The target is a ketosteroid isomerase homolog from Parapedobacter.

Target sequence: MKTFYSLITLVGLVACNPQGQEGASTIERTVEAFRQALVDADTAALERLTAASLSYGHSSGIVESKEEFIRTLATGASNFLSIRLSDQQITTSGDVAIVRHQLEAETADAGKDPATIRLQVMTVWQRADGQWKLLARQAVR

Starting minibinder sequence: SPEEERLRRLLERRLSPEEERLQIAYYKAAKAIAQRRAEERGLDMREIHEAQLRVYDELLREVDDPRMRERLRAMVYYGPSRGGEPLY

Predicted starting complex, target first:
């Protein structure tokens, strides 16, 4: 065992934890946490990850407030079985980040058969107190 | 049909705050259990959905009031979005 390499494992820690935020999430990690919270319908995480003034636009044209959005996930009116994000593009300007990606998901919304959907999504994030919170989302088909 | 009319009437009335809290709690538990089974067994989309519904039904047996149990079941099986525009 070459235990004198224990100093080298330091590299792995640096890669996973940006220096300036004491484990604060990057925008990339925040987007991933949001994806997982949608799949899990994790209302506590959804509350932490969204701004009070959230404007959540669905591809149908329906726009939900934060309270409405969280209730929609919590009740299963919207139910993601899986979500895959791809072609992600991030633009940051100060404390604002715009994230675009393709979303492919399996759904089983209340009263509906399971389905696969594909959306083009834009999200707008605002950083406050070291935390990114979702300010706006719009999906299109 | 008489069954369709009965279900329509069940779904027209909003859940009380207490009914909604129970629906959310049971649905969340069913979803978590089904997701764990999906990870353990490699379930596909249809199997995950069926597991969620089955676990939800099992949990609803804890609701003593049969009318409340029926309303909570209908909200997940038939939902306010049945036949309506998908949210996404």
């Amino acid at each position: 065992m070459k235990t004198f390499y224990s100093l080298i494992t330091l590299v792995g820690l640096v890669a996973c934890n940006p220096q300036g935020q004491e484990g604060a999430s990057t925008i990339e990690r925040t987007v991933e946490a949001f994806r997982q919270a949608l799949v899990d319908a994790d209302t506590a995480a959804l509350e932490r990850l969204t701004a009070a003034s959230l404007s959540y636009g669905h591809s149908s044209g329906i726009v939900e407030s934060k309270e409405e959005f969280i209730r929609t996930l919590a009740t299963g009116a919207s139910n993601f079985l899986s979500i895959r994000l791809s072609d992600q593009q991030i633009t940051t300007s100060g404390d604002v980040a715009i994230v675009r990606h393709q979303l492919e998901a399996e759904t089983a919304d209340a009263g509906k058969d399971p389905a696969t959907i594909r959306l083009q999504v834009m999200t707008v994030w605002q950083r406050a107190d070291g935390q990114w919170k979702l300010l706006a989302r719009q999906a299109v088909r | 049909s008489p069954e369709e009319e009965r279900l329509r009437r069940l779904l027209e009335r909003r859940l009380s705050p207490e009914e909604e809290r129970l629906q959310i709690a049971y649905y969340k538990a069913a979803k978590a259990i089904a997701q764990r089974r999906a990870e353990e067994r490699g379930l596909d989309m249809r199997e995950i959905h069926e597991a969620q519904l089955r676990v939800y039904d099992e949990l609803l047996r804890e609701v003593d009031d049969p009318r409340m149990r029926e309303r909570l079941r209908a909200m997940v099986y038939y939902g306010p979005s049945r036949g309506g525009e998908p949210l996404y």

Nothing here is measured: every structure and every effect on binding is a computed prediction.

## Round 1

For Tyr27Phe + Lys28Gln, the predicted binding verdict is favorable compared with the starting design. Both substitutions sit in the binder's second helix. Tyr27 lies against the target's Thr75 and Gly76 and hydrogen-bonds to Asn79. Phenylalanine, lacking the hydroxyl, gives up that bond but rests against all three residues. Lys28 only grazes the target's Ala41 and Thr43, whereas glutamine hydrogen-bonds to the Ala41 backbone. A snug ring and a well-placed amide could each help, and both carry forward as the new baseline.

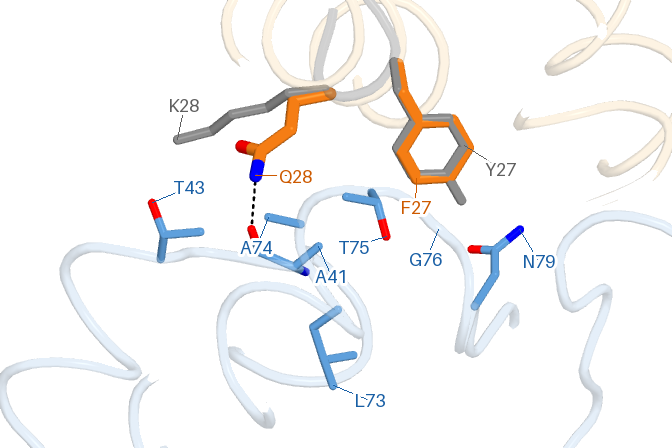
Tyr27Phe + Lys28Gln, with old side chains in gray, new ones in orange, and target residues including Ala41, Thr75, Gly76 and Asn79 in blue. Each close-up shows one of several predicted models, with close polar atoms joined by dashes; the description keeps to bonds found in a majority of the models.

## Round 2

Predicted binding with Glu20Gln + Tyr77Ser worsens sharply, so the baseline stands. Glu20, in the binder's second helix, forms a salt bridge with the target's Arg71. Glutamine has a similar shape but no charge, and hardly reaches the arginine. In the fourth helix, Ser77 picks up a backbone hydrogen bond to the target's Gly111 while the binder's Val76 loses its own. The broken salt bridge is the likelier cause, though removing the tyrosine ring may also matter.

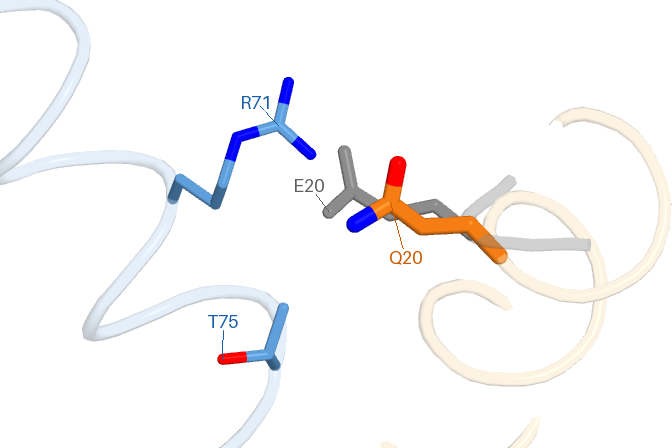
Glu20Gln beside the target's Arg71 and Thr75.

## Round 3

In silico, the affinity of Ile48Thr + Gln52Met improves over the baseline, and both substitutions are kept. In the binder's third helix, position 48 only brushes the target's Leu81, before and after. Gln52 hydrogen-bonds to the target's Asn79, which methionine merely skims. Elsewhere, the binder's Phe27 gains contact with the target's Ala74. The helices may settle slightly differently, but the local contacts do not explain the improvement.

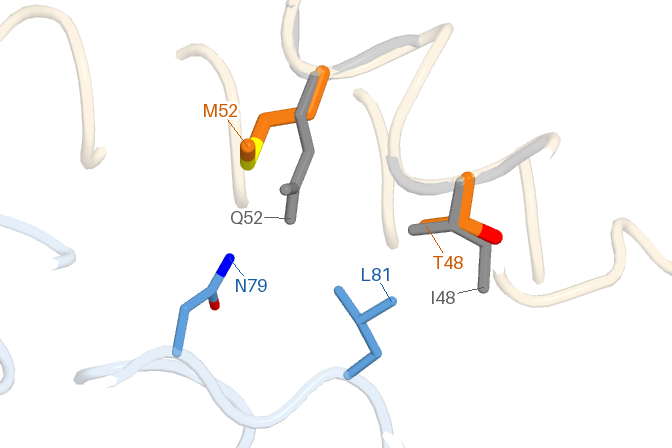
Ile48Thr + Gln52Met near the target's Asn79 and Leu81, with the old binder overlaid on the new pose.

## Round 4

Against the target, Met45Ala + His49Lys is predicted to perform on par with the baseline, which stays in place. Met45, in the binder's third helix, covers the target's Glu106, Pro114 and Ala115, and alanine is too short to do so. Lys49 retains the histidine's contacts with the target's Ala108 and Pro114 and adds hydrogen bonds to the backbone of Asp109 and Lys112. The binder's Gln35 and Thr48 also engage the target's Leu81. These gains may offset the lost methionine.

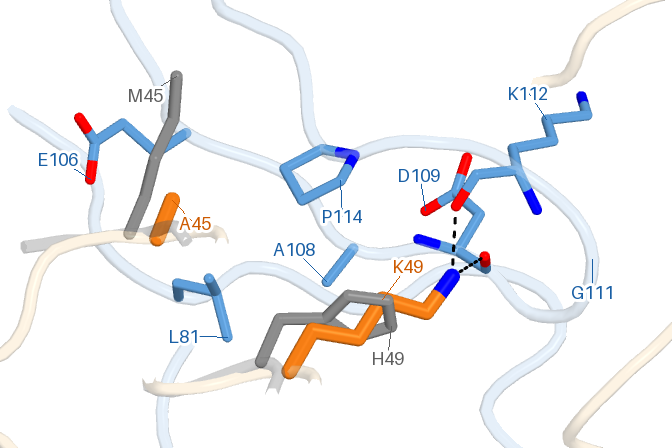
Met45Ala + His49Lys with the target's Glu106, Ala108, Asp109, Lys112 and Pro114.

## Round 5

Per the model, binding after Ala25Arg + Ala29Glu moves neither up nor down, and the baseline is unchanged. Both positions belong to the binder's second helix, but neither makes lasting contact with the target, before or after. Long, charged side chains are probably tolerated because they stay clear of the interface.

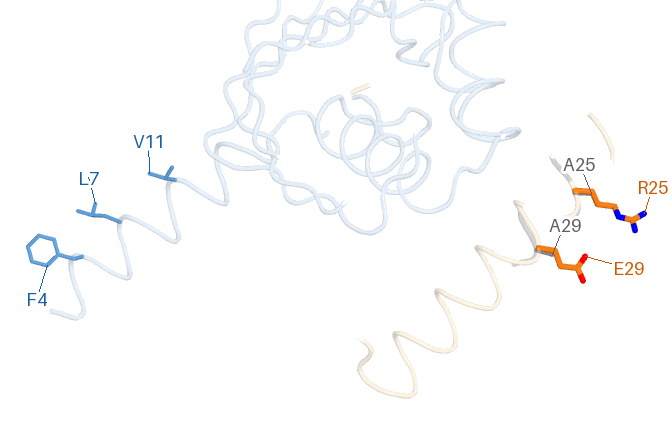
Ala25Arg + Ala29Glu, shown with the target's Phe4, Leu7 and Val11.

## Round 6

Modelled in complex with the target, Ile24Leu + Gln28Glu appears to be a much weaker binder and is dropped. Ile24 rests on the target's Ala74 and Thr75, while leucine, branched farther from the backbone, trades Thr75 for Thr43. In the baseline, Gln28 hydrogen-bonds to the target's backbone at Ala41 and Ala74. Glutamate bonds to the Thr43 backbone instead and brings negative charge close to the target's Asp42. The binder's Phe27 also slips off the target's Ala74 and Thr75. Repulsion and disturbed packing are both plausible causes.

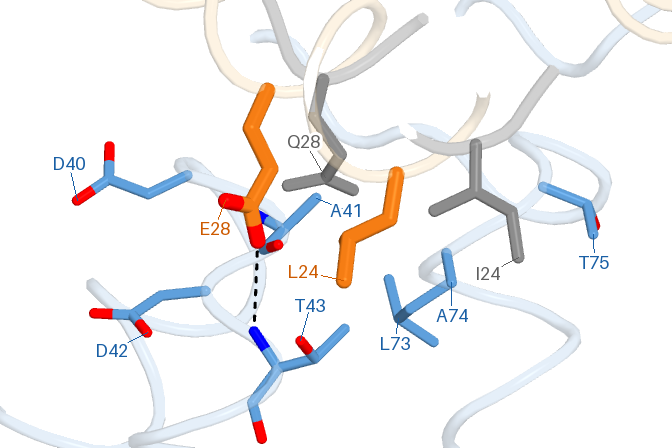
Ile24Leu + Gln28Glu among the target's Ala41, Asp42, Thr43, Ala74 and Thr75.

## Round 7

For Met45Pro + Val76Ile, the computed verdict on binding is unfavorable, and neither is kept. Proline touches the target's Leu81 and Glu106 but gives up the methionine's contacts with Pro114 and Ala115. Lacking a backbone NH, it may also strain the binder's third helix. Ile76 preserves the backbone hydrogen bond to the target's Gly111, so suspicion falls mainly on proline, although the pair cannot be separated.

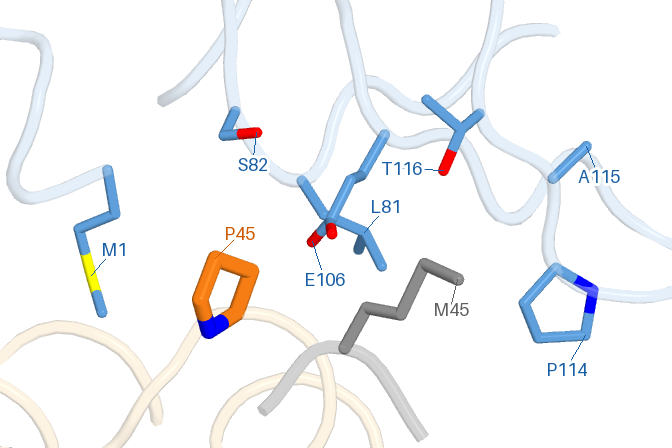
Met45Pro with the target's Leu81, Glu106, Pro114 and Ala115.

## Round 8

Predicted binding with Glu18Arg + Leu59Glu holds level, leaving the baseline as it is. These positions, in the binder's second and third helices, have no persistent target contact in either version. That probably explains why reversing one charge and adding another matters so little. The binder's Leu87 newly meets the target's Ala77, without evident benefit.

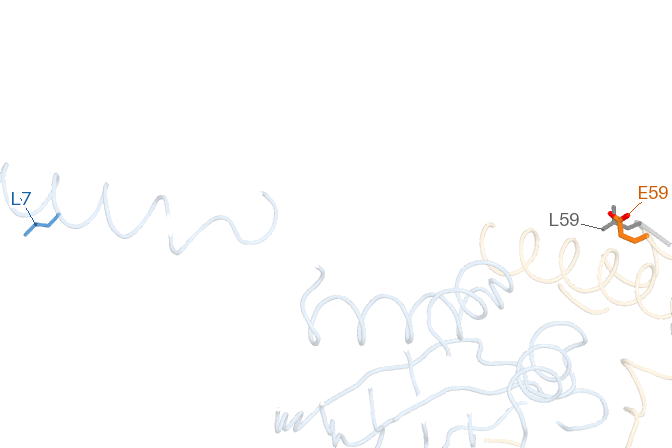
Leu59Glu, shown with the target's Leu7.

## Round 9

In silico, the affinity of Leu87Asn + Tyr88Ile matches the baseline, which is retained. These residues end the binder's tail. Leu87 leans on the target's His58 and Ile62, and asparagine exchanges that packing for a hydrogen bond to His58. Ile88 loses the tyrosine's contact with the target's Thr107, but keeps its packing against Ile117 and Leu119 and its backbone hydrogen bonds to His58 and Arg137. An aromatic ring seems unnecessary here.

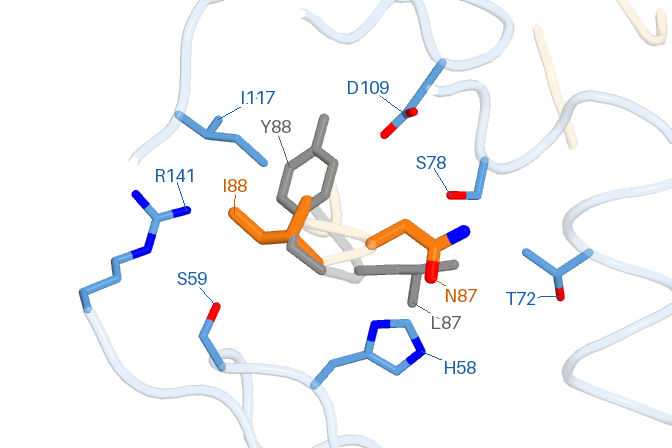
Leu87Asn + Tyr88Ile near the target's His58, Ser59 and Ile117.

## Round 10

Tyr26Ile + Tyr88Pro is predicted to perform about as well as the baseline and is not adopted. Binder position 26 stays off the interface with either residue. Pro88 nestles against the target's Phe80 and Ile117 and keeps the backbone hydrogen bond to Arg137, though not the one to His58. The binder's Leu87 also leaves the target's Ile62. The tail apparently has more than one acceptable way to sit.

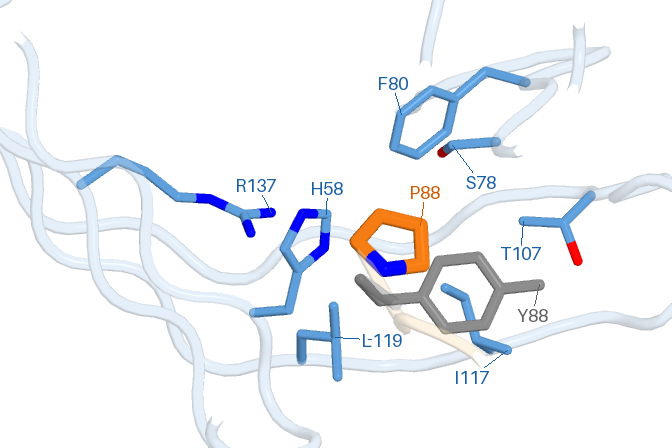
Tyr88Pro with the target's His58, Phe80, Ile117 and Arg137.

## Round 11

According to the model, binding after Gln35Arg + Met45His moves downward, so the baseline remains. Gln35, in the binder's second helix, lightly touches the target's Val39, Asp40 and Phe80, and arginine forms a salt bridge with Asp40. His45, like proline earlier, contacts the target's Leu81 and Glu106 but abandons Pro114 and Ala115. That loss may contribute, although Ala45 is tolerated alongside Lys49. A new salt bridge does not guarantee a better design.

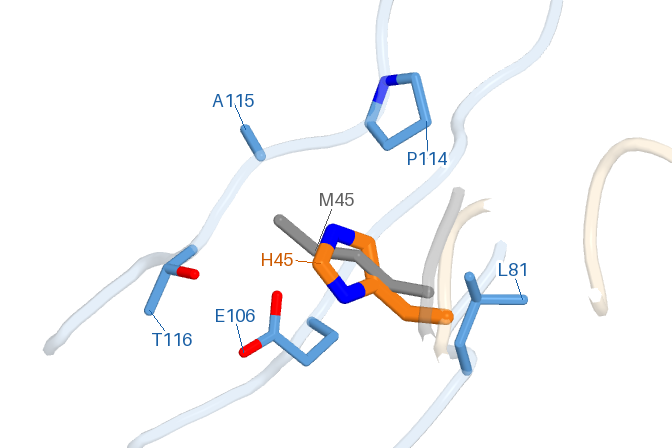
Met45His with the target's Leu81, Glu106, Pro114 and Ala115.

## Round 12

The modelled Lys31Gln + Tyr88Gly variant seems a far weaker binder and is set aside. Lys31, in the binder's second helix, hydrogen-bonds to the target's Asn79 and to the backbone of Val39 and Phe80, while lying along Asp40 and Ala41. The shorter, neutral glutamine loses this network. Gly88 still makes backbone hydrogen bonds but has no side chain to cover the target's Thr107, Ile117 and Leu119. Since position 88 accepts other replacements, the lysine is the stronger suspect, though glycine may be unusually costly.

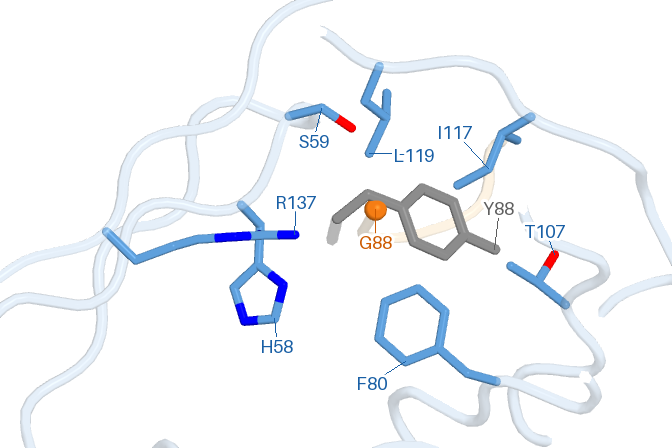
Tyr88Gly among the target's His58, Ser59, Ile117, Leu119 and Arg137.

## Round 13

For Glu18Ala + Gly79Ile, the predicted binding verdict is neutral, and the baseline stays. Binder position 18 again remains away from the target. Position 79, in the binder's tail, only skirts the target's Ala110 and Gly111 even as isoleucine, so the added bulk seems to find nothing to fill. Gains and losses elsewhere, mostly along the tail, may cancel.

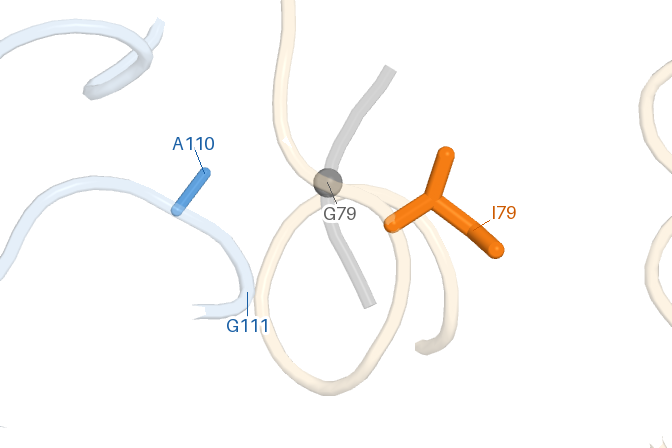
Gly79Ile beside the target's Ala110 and Gly111.

## Round 14

Computed binding with Phe27Leu + Tyr88Trp worsens greatly, and the pair is discarded. Phe27 spans the target's Ala74, Thr75, Gly76 and Asn79, whereas leucine holds only Thr75, which the binder's Ile24 now lets go. Trp88 makes extensive contacts, lying against the target's Ser59, Phe80, Ile117 and Leu119 and hydrogen-bonding to Asp109, though it loses the backbone bond to Arg137. The loss of the broad, flat ring at position 27 probably outweighs anything the tail gains, but a cost from tryptophan cannot be excluded.

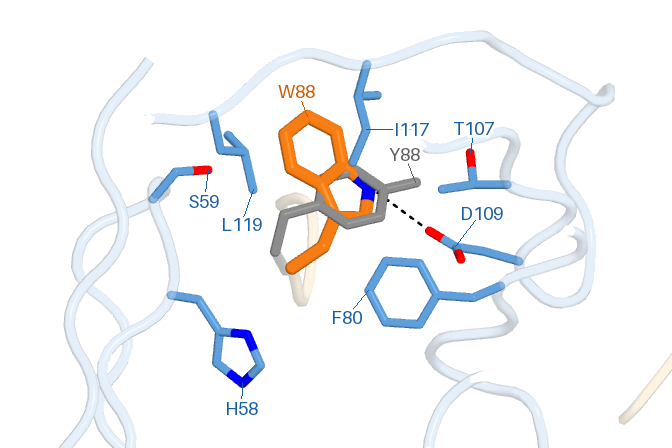
Tyr88Trp with the target's Ser59, Phe80, Asp109, Ile117 and Leu119.

## Round 15

In silico, Gly84Arg + Leu87Arg has much the same affinity as the baseline and is not kept. Binder position 84 remains at the fringe of the target's Lys112. Arg87 gives up leucine's contact with the target's Ile62 but gains Thr72, a salt bridge with Glu64, and backbone hydrogen bonds along His58, Ser59 and Ser60. These may earn little because exposed polar groups already bond well with water, and pinning down a flexible tail has a cost.

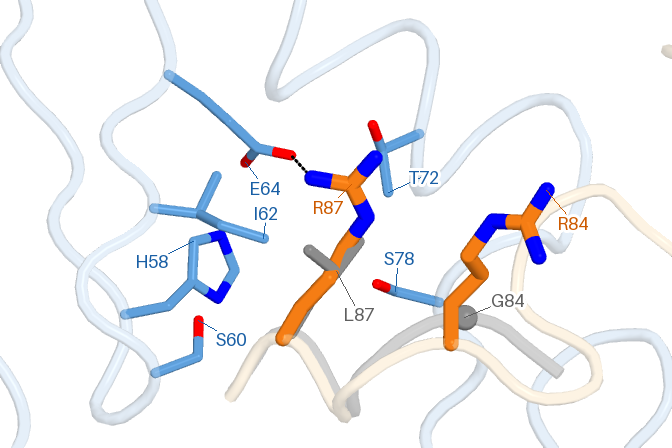
Gly84Arg + Leu87Arg near the target's His58, Ser60, Glu64 and Thr72.

## Round 16

Gln35Tyr + Gly84Leu is predicted to perform worse against the target than the baseline, which stands. Tyr35 settles on the target's Val39 and Leu81 and hydrogen-bonds to the Phe80 backbone, while the binder's Lys31 loses its own bond to that backbone. Leu84 drifts clear of the target. The tyrosine may be competing with Lys31. Both larger residues tried at position 35 come with predicted declines, though neither is tested alone.

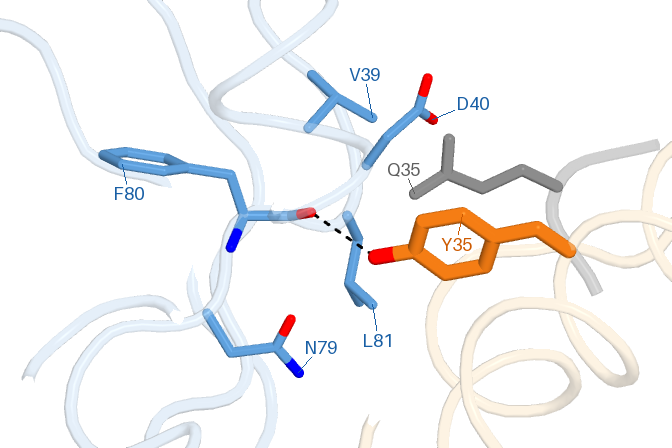
Gln35Tyr with the target's Val39, Asp40, Phe80 and Leu81.

## Round 17

Per the model, Gln23Glu + Tyr88Lys leaves binding about where it is, so the baseline continues. Glu23, in the binder's second helix, stays against the target's Thr75 but loses glutamine's hydrogen bond to its backbone, as expected for a side chain with no donor. Lys88 keeps the backbone bonds to the target's His58 and Arg137, lays its chain along Phe80, Thr107 and Ile117, and forms a salt bridge with Asp109. The effects may balance, or both may be small.

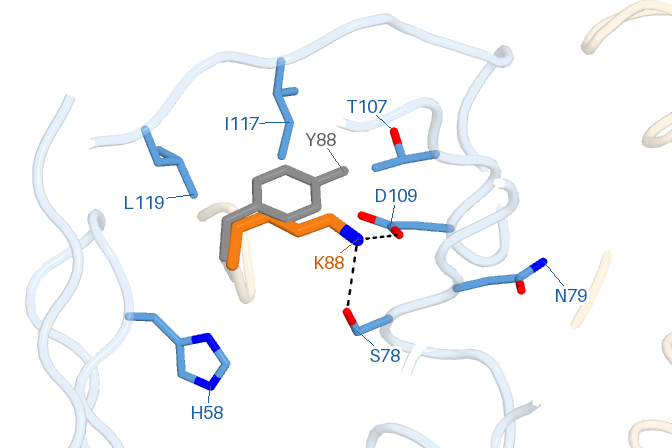
Tyr88Lys with the target's His58, Thr107, Asp109 and Ile117.

## Round 18

Modelled with the target, Lys31Arg + Tyr77Phe looks like a weaker binder and is not carried forward. Arg31 reproduces the lysine's contacts and adds a hydrogen bond to the target's Asp40 backbone. Binder position 77 only grazes the target's Gly111 with either ring. The contacts do not account for the decline. Arginine's bulkier tip might fit less comfortably, or Tyr77 might support the binder's own structure.

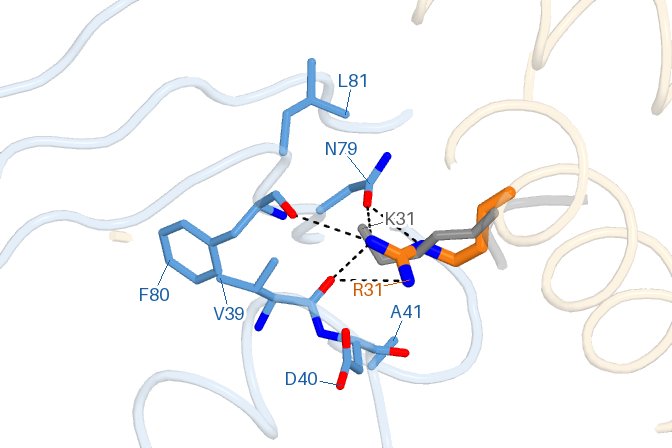
Lys31Arg among the target's Val39, Asp40, Ala41, Asn79 and Phe80.

## What the target favors

The best design overall is the one from round 3, carrying Tyr27Phe + Lys28Gln + Ile48Thr + Gln52Met. It is predicted to bind better than the starting design, and its interface is modelled with confidence.

Final sequence: SPEEERLRRLLERRLSPEEERLQIAYFQAAKAIAQRRAEERGLDMRETHEAMLRVYDELLREVDDPRMRERLRAMVYYGPSRGGEPLY

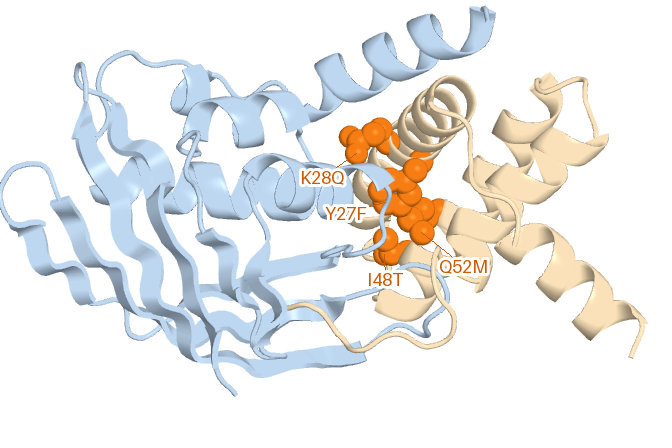
The final complex, with the target in pale blue, the binder in pale orange, and side chains that differ from the start as orange spheres.

Because substitutions come in pairs, preferences at single positions are inferences. The predictions point most strongly to the binder's second helix, which is altered in every large decline. They favor glutamate at 20 opposite the target's Arg71, isoleucine at 24 against Ala74 and Thr75, and phenylalanine at 27 across Ala74, Thr75, Gly76 and Asn79. They also favor neutral glutamine at 28 for the target's Ala41 and Ala74 backbone, and lysine at 31 to link Val39, Asn79 and Phe80.

In the binder's third helix, the predictions support keeping Thr48 and Met52 together, with methionine at 45 and histidine at 49 against the target's surface around Pro114. Alanine with lysine serves about equally well at those last two positions. The tail is more forgiving: position 88 accepts tyrosine, isoleucine, proline or lysine, each touching the target's Ile117, and extra tail contacts bring no predicted gain.

The predictions argue against removing the charge at binder position 20, placing an acid at 28 near the target's Asp42, shrinking the ring at 27, or replacing Lys31. More tentatively, they discourage bulky residues at 35, proline or histidine at 45, and replacing Tyr77.